# Mutating a minibinder against 6-carboxy-5,6,7,8-tetrahydropterin synthase

The target was 6-carboxy-5,6,7,8-tetrahydropterin synthase from Gammaproteobacteria.

Target sequence: MYSIITKVTYEYAHRLMYHQGKCRHVHGHSGEVTVELTASVLNENGFVMDFNDIKTPLKQWINEHWDHAYLANRHDPLLPTLQANGMKIFIFDAEPSAEVMAAFLYWKINDFITRPEVRVKRVTVRETCTGSASYEPEHH

Starting binder sequence: GDERRIRVKKTVNVDGVEVSITFDLDLRRVEDGWEIVDAKAEASSDSDDPYKVNVNALPRQDGDNYQLPFMVKATDPDGEERETLGFVNIRIDN

Nothing here was measured experimentally; all structures and binding effects are computational predictions.

## 1. Position 70

Mutating the binder's phenylalanine 70 to lysine caused a large predicted loss against the starting design, the initial reference. On strand 5, Phe70 had only grazed the target's Asp93, and the mutant could not be placed reliably on the target. Lysine might seem a natural partner for aspartate, but the ring may have been supporting the binder's own sheet.

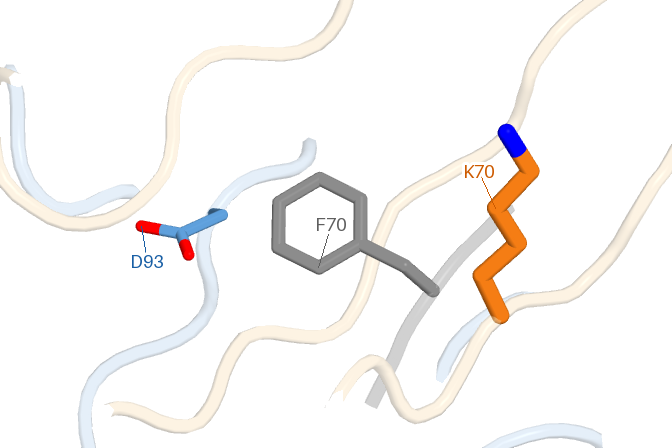
Phenylalanine 70 to lysine near the target's Asp93, with the old side chain gray, the new one orange and target residues blue. Here and below, any dashes link polar atoms that lie close in one sampled model; the text counts only contacts that most of the models share.

## 2. Position 86

Glycine 86 to asparagine was computed to be highly unfavorable. This strand 6 glycine had made only glancing contact with the target's Asp93, yet the mutant's binding mode was uncertain. Perhaps there was no room for a side chain.

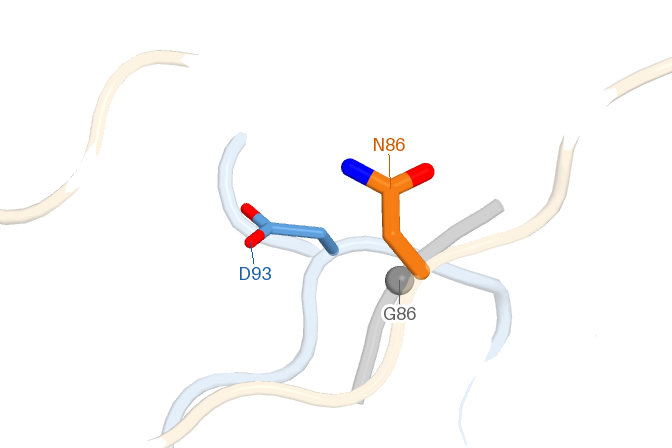
Glycine 86 to asparagine beside the target's Asp93.

## 3. Position 58

The mutant carrying leucine 58 to tryptophan underperformed in silico. Leu58, on strand 4, had rested against the target's helical Trp107. No dependable complex emerged with the larger ring, which may have been hard to accommodate.

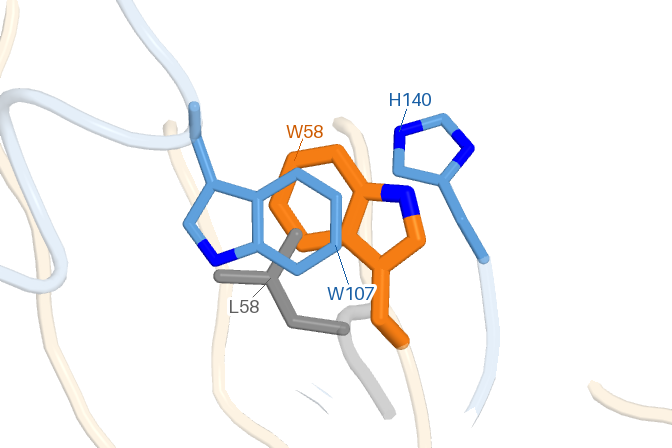
Leucine 58 to tryptophan with the target's Trp107 and His140.

## 4. Positions 59 and 84

Proline 59 to tyrosine, together with threonine 84 to aspartate, was predicted to be severely damaging. Pro59 had lain against the target's Trp107 and His139, while Thr84 had hydrogen-bonded to the target's backbone at Ile91. The mutant's placement was unresolved. Added bulk or the loss of the hydroxyl could have been responsible.

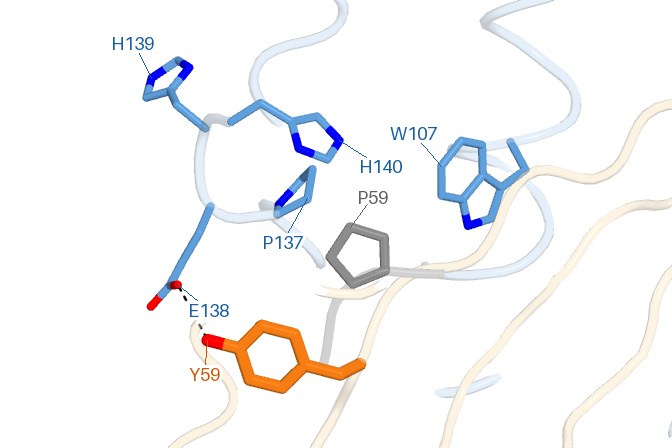
Proline 59 to tyrosine among the target's Trp107, Pro137, Glu138, His139 and His140.

## 5. Position 71

With methionine 71 to phenylalanine, predicted affinity rose. Met71, on strand 5, had contacted the target's Phe104 and Trp107. Phe71 kept both and also reached Lys108 on the same helix, which gained a salt bridge from the binder's Glu81. A flat, rigid ring probably suited the two aromatic residues and the lysine's hydrocarbon stem better than a flexible chain did. This mutant became the reference.

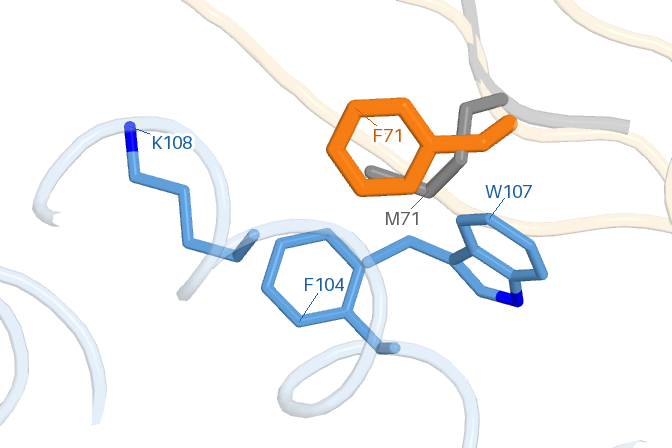
Methionine 71 to phenylalanine against the target's Phe104, Trp107 and Lys108.

## 6. Positions 73 and 83

Combining lysine 73 to phenylalanine with glutamate 83 to glutamine brought a large predicted loss. Lys73 had formed a salt bridge with the target's Asp111. Glu83 had formed one with the target's Lys108 while leaning on Phe104. Each also sat near a like charge, but removing both charges left no credible complex, suggesting that at least one attraction was worth the accompanying repulsion.

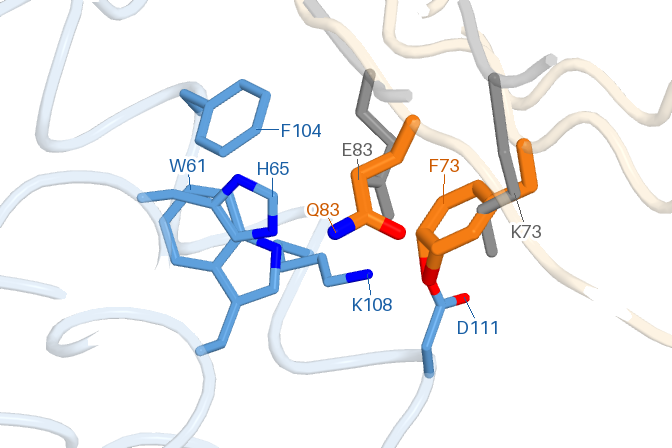
Glutamate 83 to glutamine and lysine 73 to phenylalanine near the target's Phe104, Lys108 and Asp111.

## 7. Positions 61 and 71

Glutamine 61 to isoleucine plus phenylalanine 71 to isoleucine underperformed badly in silico. Gln61 had merely brushed the target's Tyr135, whereas Phe71 had covered its Phe104, Trp107 and Lys108. The mutant's docking was uncertain. Losing the ring was the likelier cause, though the two mutations were not separated.

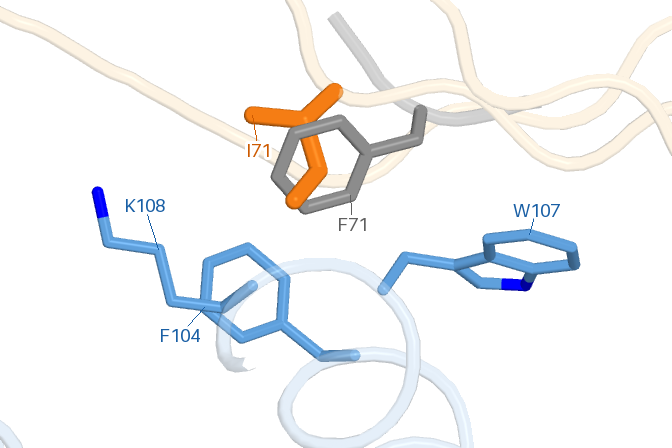
Phenylalanine 71 to isoleucine facing the target's Phe104, Trp107 and Lys108.

## 8. Position 73

Lysine 73 to arginine was predicted to be tolerated, with little net change. Arginine preserved the salt bridge to the target's Asp111 and remained near its Lys108, so either positive side chain appeared to serve. Elsewhere, the binder's Asn56 replaced Pro59 against the target's Trp107. The reference kept lysine.

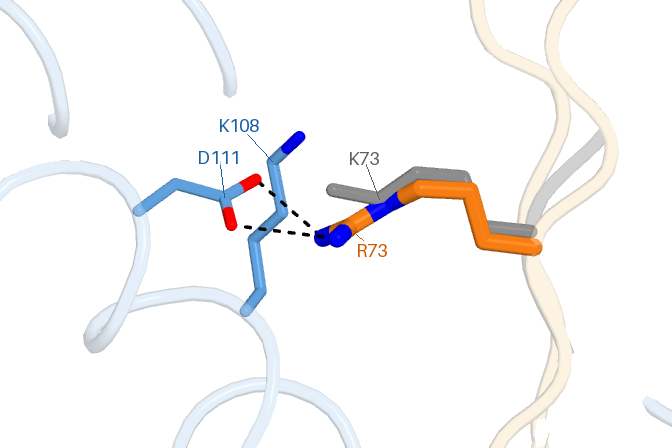
Lysine 73 to arginine beside the target's Lys108 and Asp111.

## 9. Positions 83 and 87

Predicted affinity fell sharply with glutamate 83 to tyrosine and phenylalanine 87 to histidine. The first mutation removed the charge paired with the target's Lys108. The second put a smaller, more polar ring where Phe87 had met the target's Ala94 and Val100. Either could explain why no reliable arrangement was found.

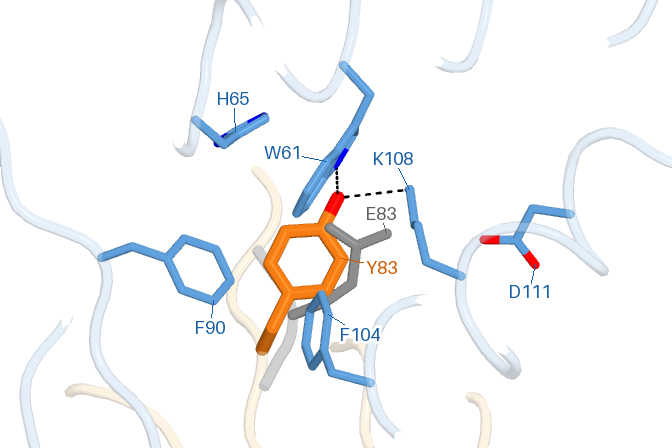
Glutamate 83 to tyrosine near the target's Trp61, Phe104, Lys108 and Asp111.

## 10. Position 85

Leucine 85 to alanine was computed to be very unfavorable. Leu85, on strand 6, had made a backbone hydrogen bond with the target's Asp93 and nestled against its Ala103 and Phe104. Alanine could in principle make the same backbone bond, so the mutant's poorly defined binding mode pointed to the lost hydrophobic bulk.

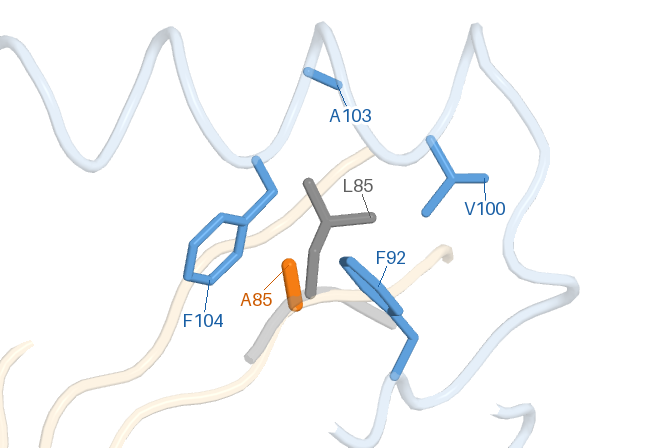
Leucine 85 to alanine with the target's Phe92, Val100, Ala103 and Phe104.

## 11. Position 87

A large predicted loss followed phenylalanine 87 to tryptophan. Phe87 had fitted against the target's small Ala94 and Val100 side chains, while the mutant could not be positioned with confidence. Aromatic character alone was apparently insufficient, and the double ring may have had the wrong size or shape.

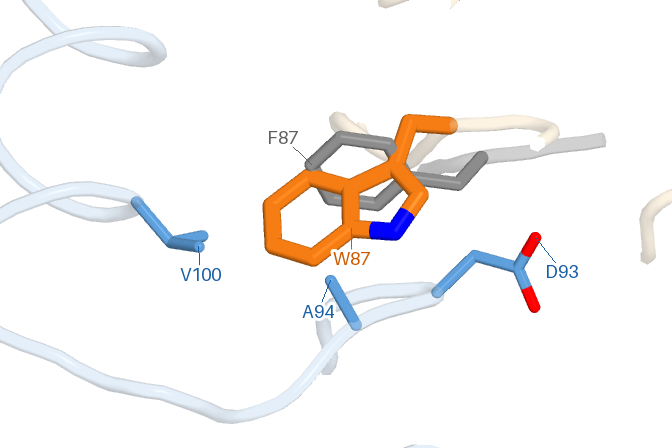
Phenylalanine 87 to tryptophan near the target's Asp93, Ala94 and Val100.

## 12. Positions 58 and 62

Leucine 58 to phenylalanine with aspartate 62 to threonine was computed to be roughly neutral. Phe58 left the target's Trp107 and only skimmed its Tyr135 and Glu138. Thr62 removed a negative charge near that glutamate but made no lasting contact. The binder's Asn56 again took over from Pro59 at Trp107. Any relief of repulsion may have been offset by looser packing, and neither mutation was kept.

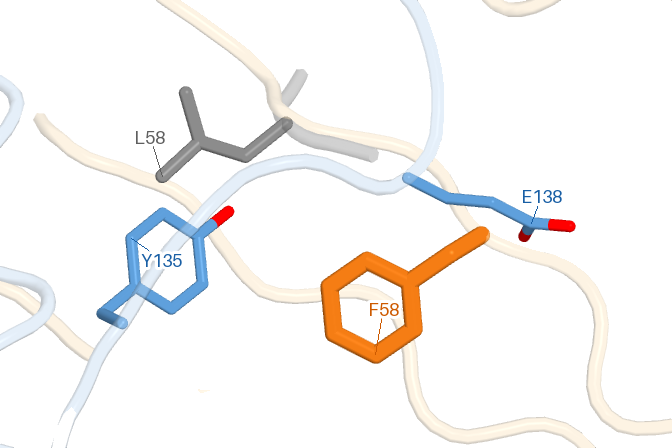
Leucine 58 to phenylalanine near the target's Tyr135 and Glu138, with the old binder laid onto the new pose.

## 13. Position 20

Serine 20 to threonine left predicted affinity essentially unchanged. Neither side chain at this strand 2 position engaged the target consistently, and the reference stayed the same.

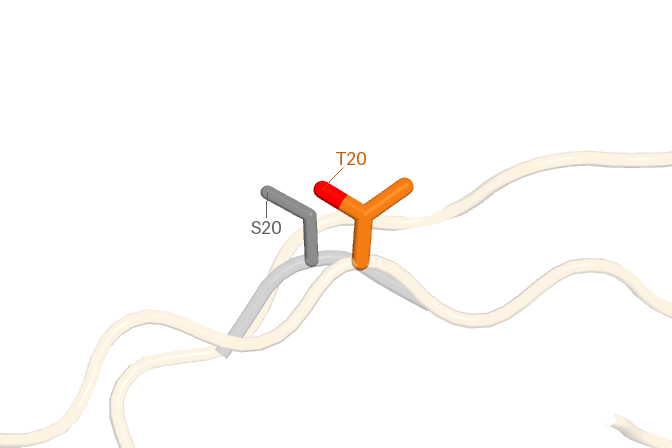
Serine 20 to threonine, with no target residue close enough to draw.

## 14. Positions 11 and 71

Threonine 11 to serine, paired with phenylalanine 71 to glutamate, was predicted to be highly damaging. Thr11 had only lightly touched the target's Arg74, and the mutant yielded no trustworthy complex. Glutamate might have paired with the target's Lys108, but bringing a charge against Phe104 and Trp107 was probably costly. The serine's share remained unknown.

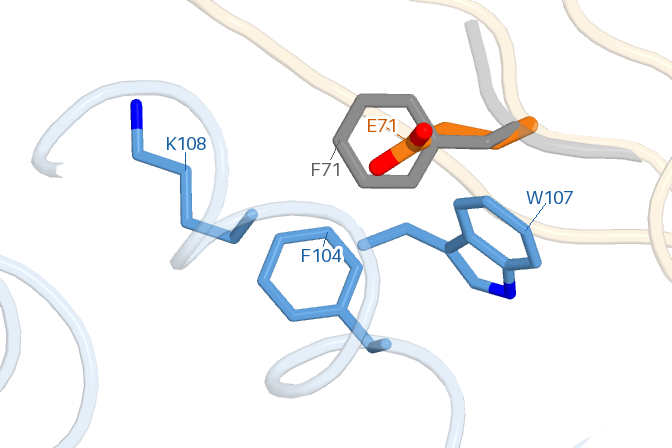
Phenylalanine 71 to glutamate by the target's Phe104, Trp107 and Lys108, with the mutant laid onto the earlier design's pose.

## 15. Positions 59 and 69

The mutant combining proline 59 to alanine and proline 69 to threonine outperformed the reference in silico. Ala59 gave up contacts with the target's Trp107 and Pro137, and the binder's Asn56 settled against Trp107. Position 69 had no persistent target contact before or after.

The Asn56 contact had also appeared in neutral mutants, so it did not explain the gain. Proline lacks a backbone amide hydrogen and fits strands poorly, so replacing one or both may have steadied strands 4 and 5. Both mutations entered the reference.

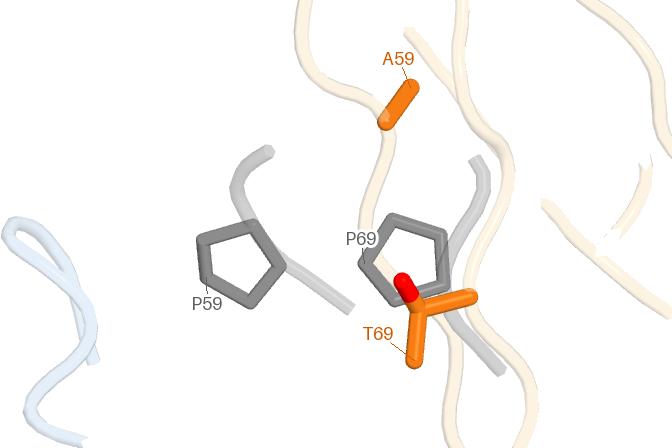
Proline 59 to alanine and proline 69 to threonine, with the old binder laid onto the new pose and no target residue close enough to draw.

## 16. Positions 12 and 87

Valine 12 to alanine with phenylalanine 87 to serine produced a steep predicted loss. Val12 had pressed against the target's Asp93, whereas Ala12 only grazed it and Arg74. Ser87 made a backbone hydrogen bond with Asp93 but lost the ring's contacts with the target's Ala94 and Val100. The binder's Leu85 reached Val100 and its Leu58 reached Tyr135, apparently without making up for the two smaller side chains.

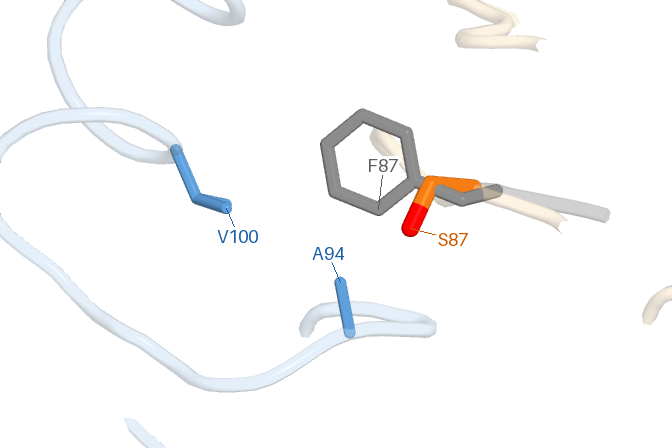
Phenylalanine 87 to serine near the target's Ala94 and Val100.

## 17. Position 71

Predicted affinity dropped steeply with phenylalanine 71 to leucine. Leu71 still touched the target's Phe104 and Trp107 but no longer reached Lys108. A hydrogen bond gained between the binder's Glu83 and the target's Trp61 did not compensate. This single mutation suggested that the ring's shape and reach mattered beyond simple hydrophobicity.

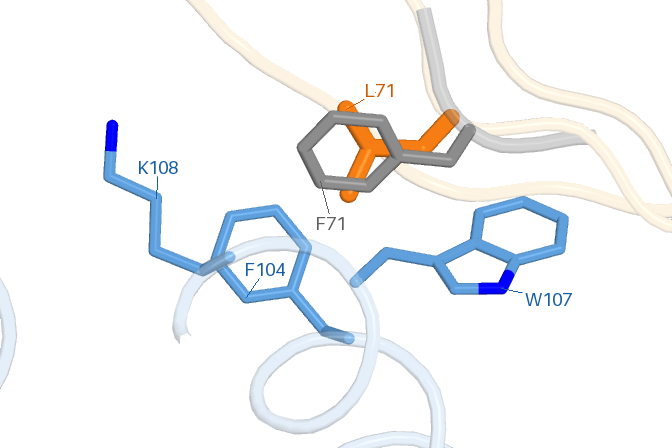
Phenylalanine 71 to leucine with the target's Phe104, Trp107 and Lys108.

## 18. Positions 71 and 89

Phenylalanine 71 to isoleucine alongside asparagine 89 to aspartate was computed to be strongly unfavorable. Asn89 had made no regular target contact, and the mutant's placement was doubtful. Losing the ring against the target's Phe104, Trp107 and Lys108 was again the main suspect, although the added charge could have contributed.

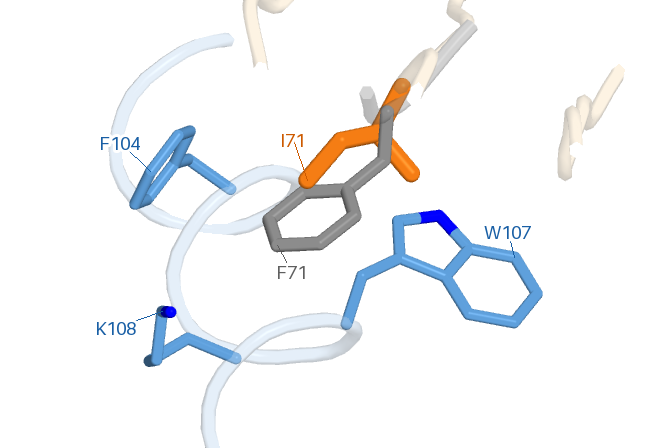
Phenylalanine 71 to isoleucine opposite the target's Phe104, Trp107 and Lys108.

## 19. Positions 57 and 64

Alanine 57 to valine together with aspartate 64 to lysine was predicted to be advantageous. Neither position contacted the target consistently before or after, though the binder's Leu58 now lay against the target's Pro137. Valine favors strands and may have firmed up strand 4, while the charge reversal in the loop may have improved longer-range electrostatics. The contacts did not settle which mattered, and both mutations were kept.

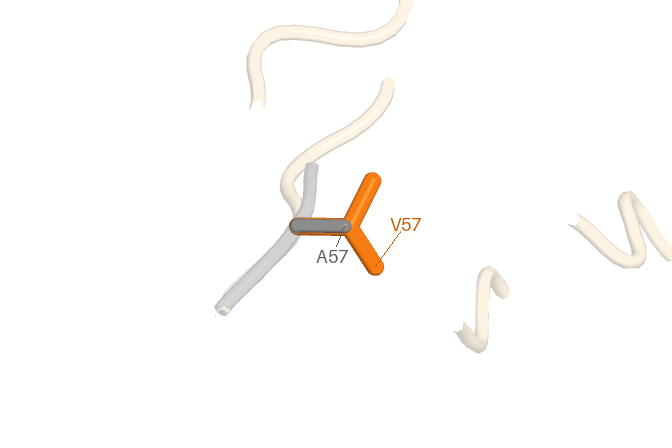
Alanine 57 to valine, with no target residue close enough to draw.

## The resulting design and what the predictions favor

Mutant 19 was the best overall, with a large predicted gain over the start and a confidently modelled interface. It carried alanine 57 to valine, proline 59 to alanine, aspartate 64 to lysine, proline 69 to threonine and methionine 71 to phenylalanine.

Final binder sequence: GDERRIRVKKTVNVDGVEVSITFDLDLRRVEDGWEIVDAKAEASSDSDDPYKVNVNVLARQDGKNYQLTFFVKATDPDGEERETLGFVNIRIDN

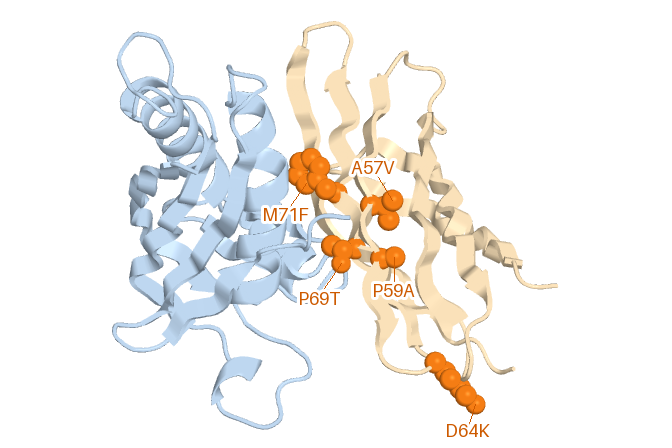
The whole final complex, with the target pale blue, the binder pale orange and side chains differing from the start as orange spheres.

The predictions favored three hydrophobic anchors on the binder: Phe71 against the target's Phe104, Trp107 and Lys108; Leu85 against its Ala103 and Phe104; and Phe87 against its Ala94 and Val100. Beside them, the target's Asp111 was matched by lysine or arginine at binder position 73, and its Lys108 by the binder's Glu81 and Glu83.

The binder's Thr84 and Leu85 supplied hydrogen bonds to the target's backbone at Ile91 and Asp93. That aspartate also formed a salt bridge with the binder's Lys10 and touched its Val12 and Phe70. Away from direct contact, the predictions favored replacing the two strand prolines as a pair, and likewise adding Val57 with Lys64.

The binder changes to avoid, on these predictions, were leucine at 71, alanine at 85, tryptophan at 58 or 87, lysine at 70 and asparagine at 86. The last two showed that even a residue with little target contact could be hard to replace.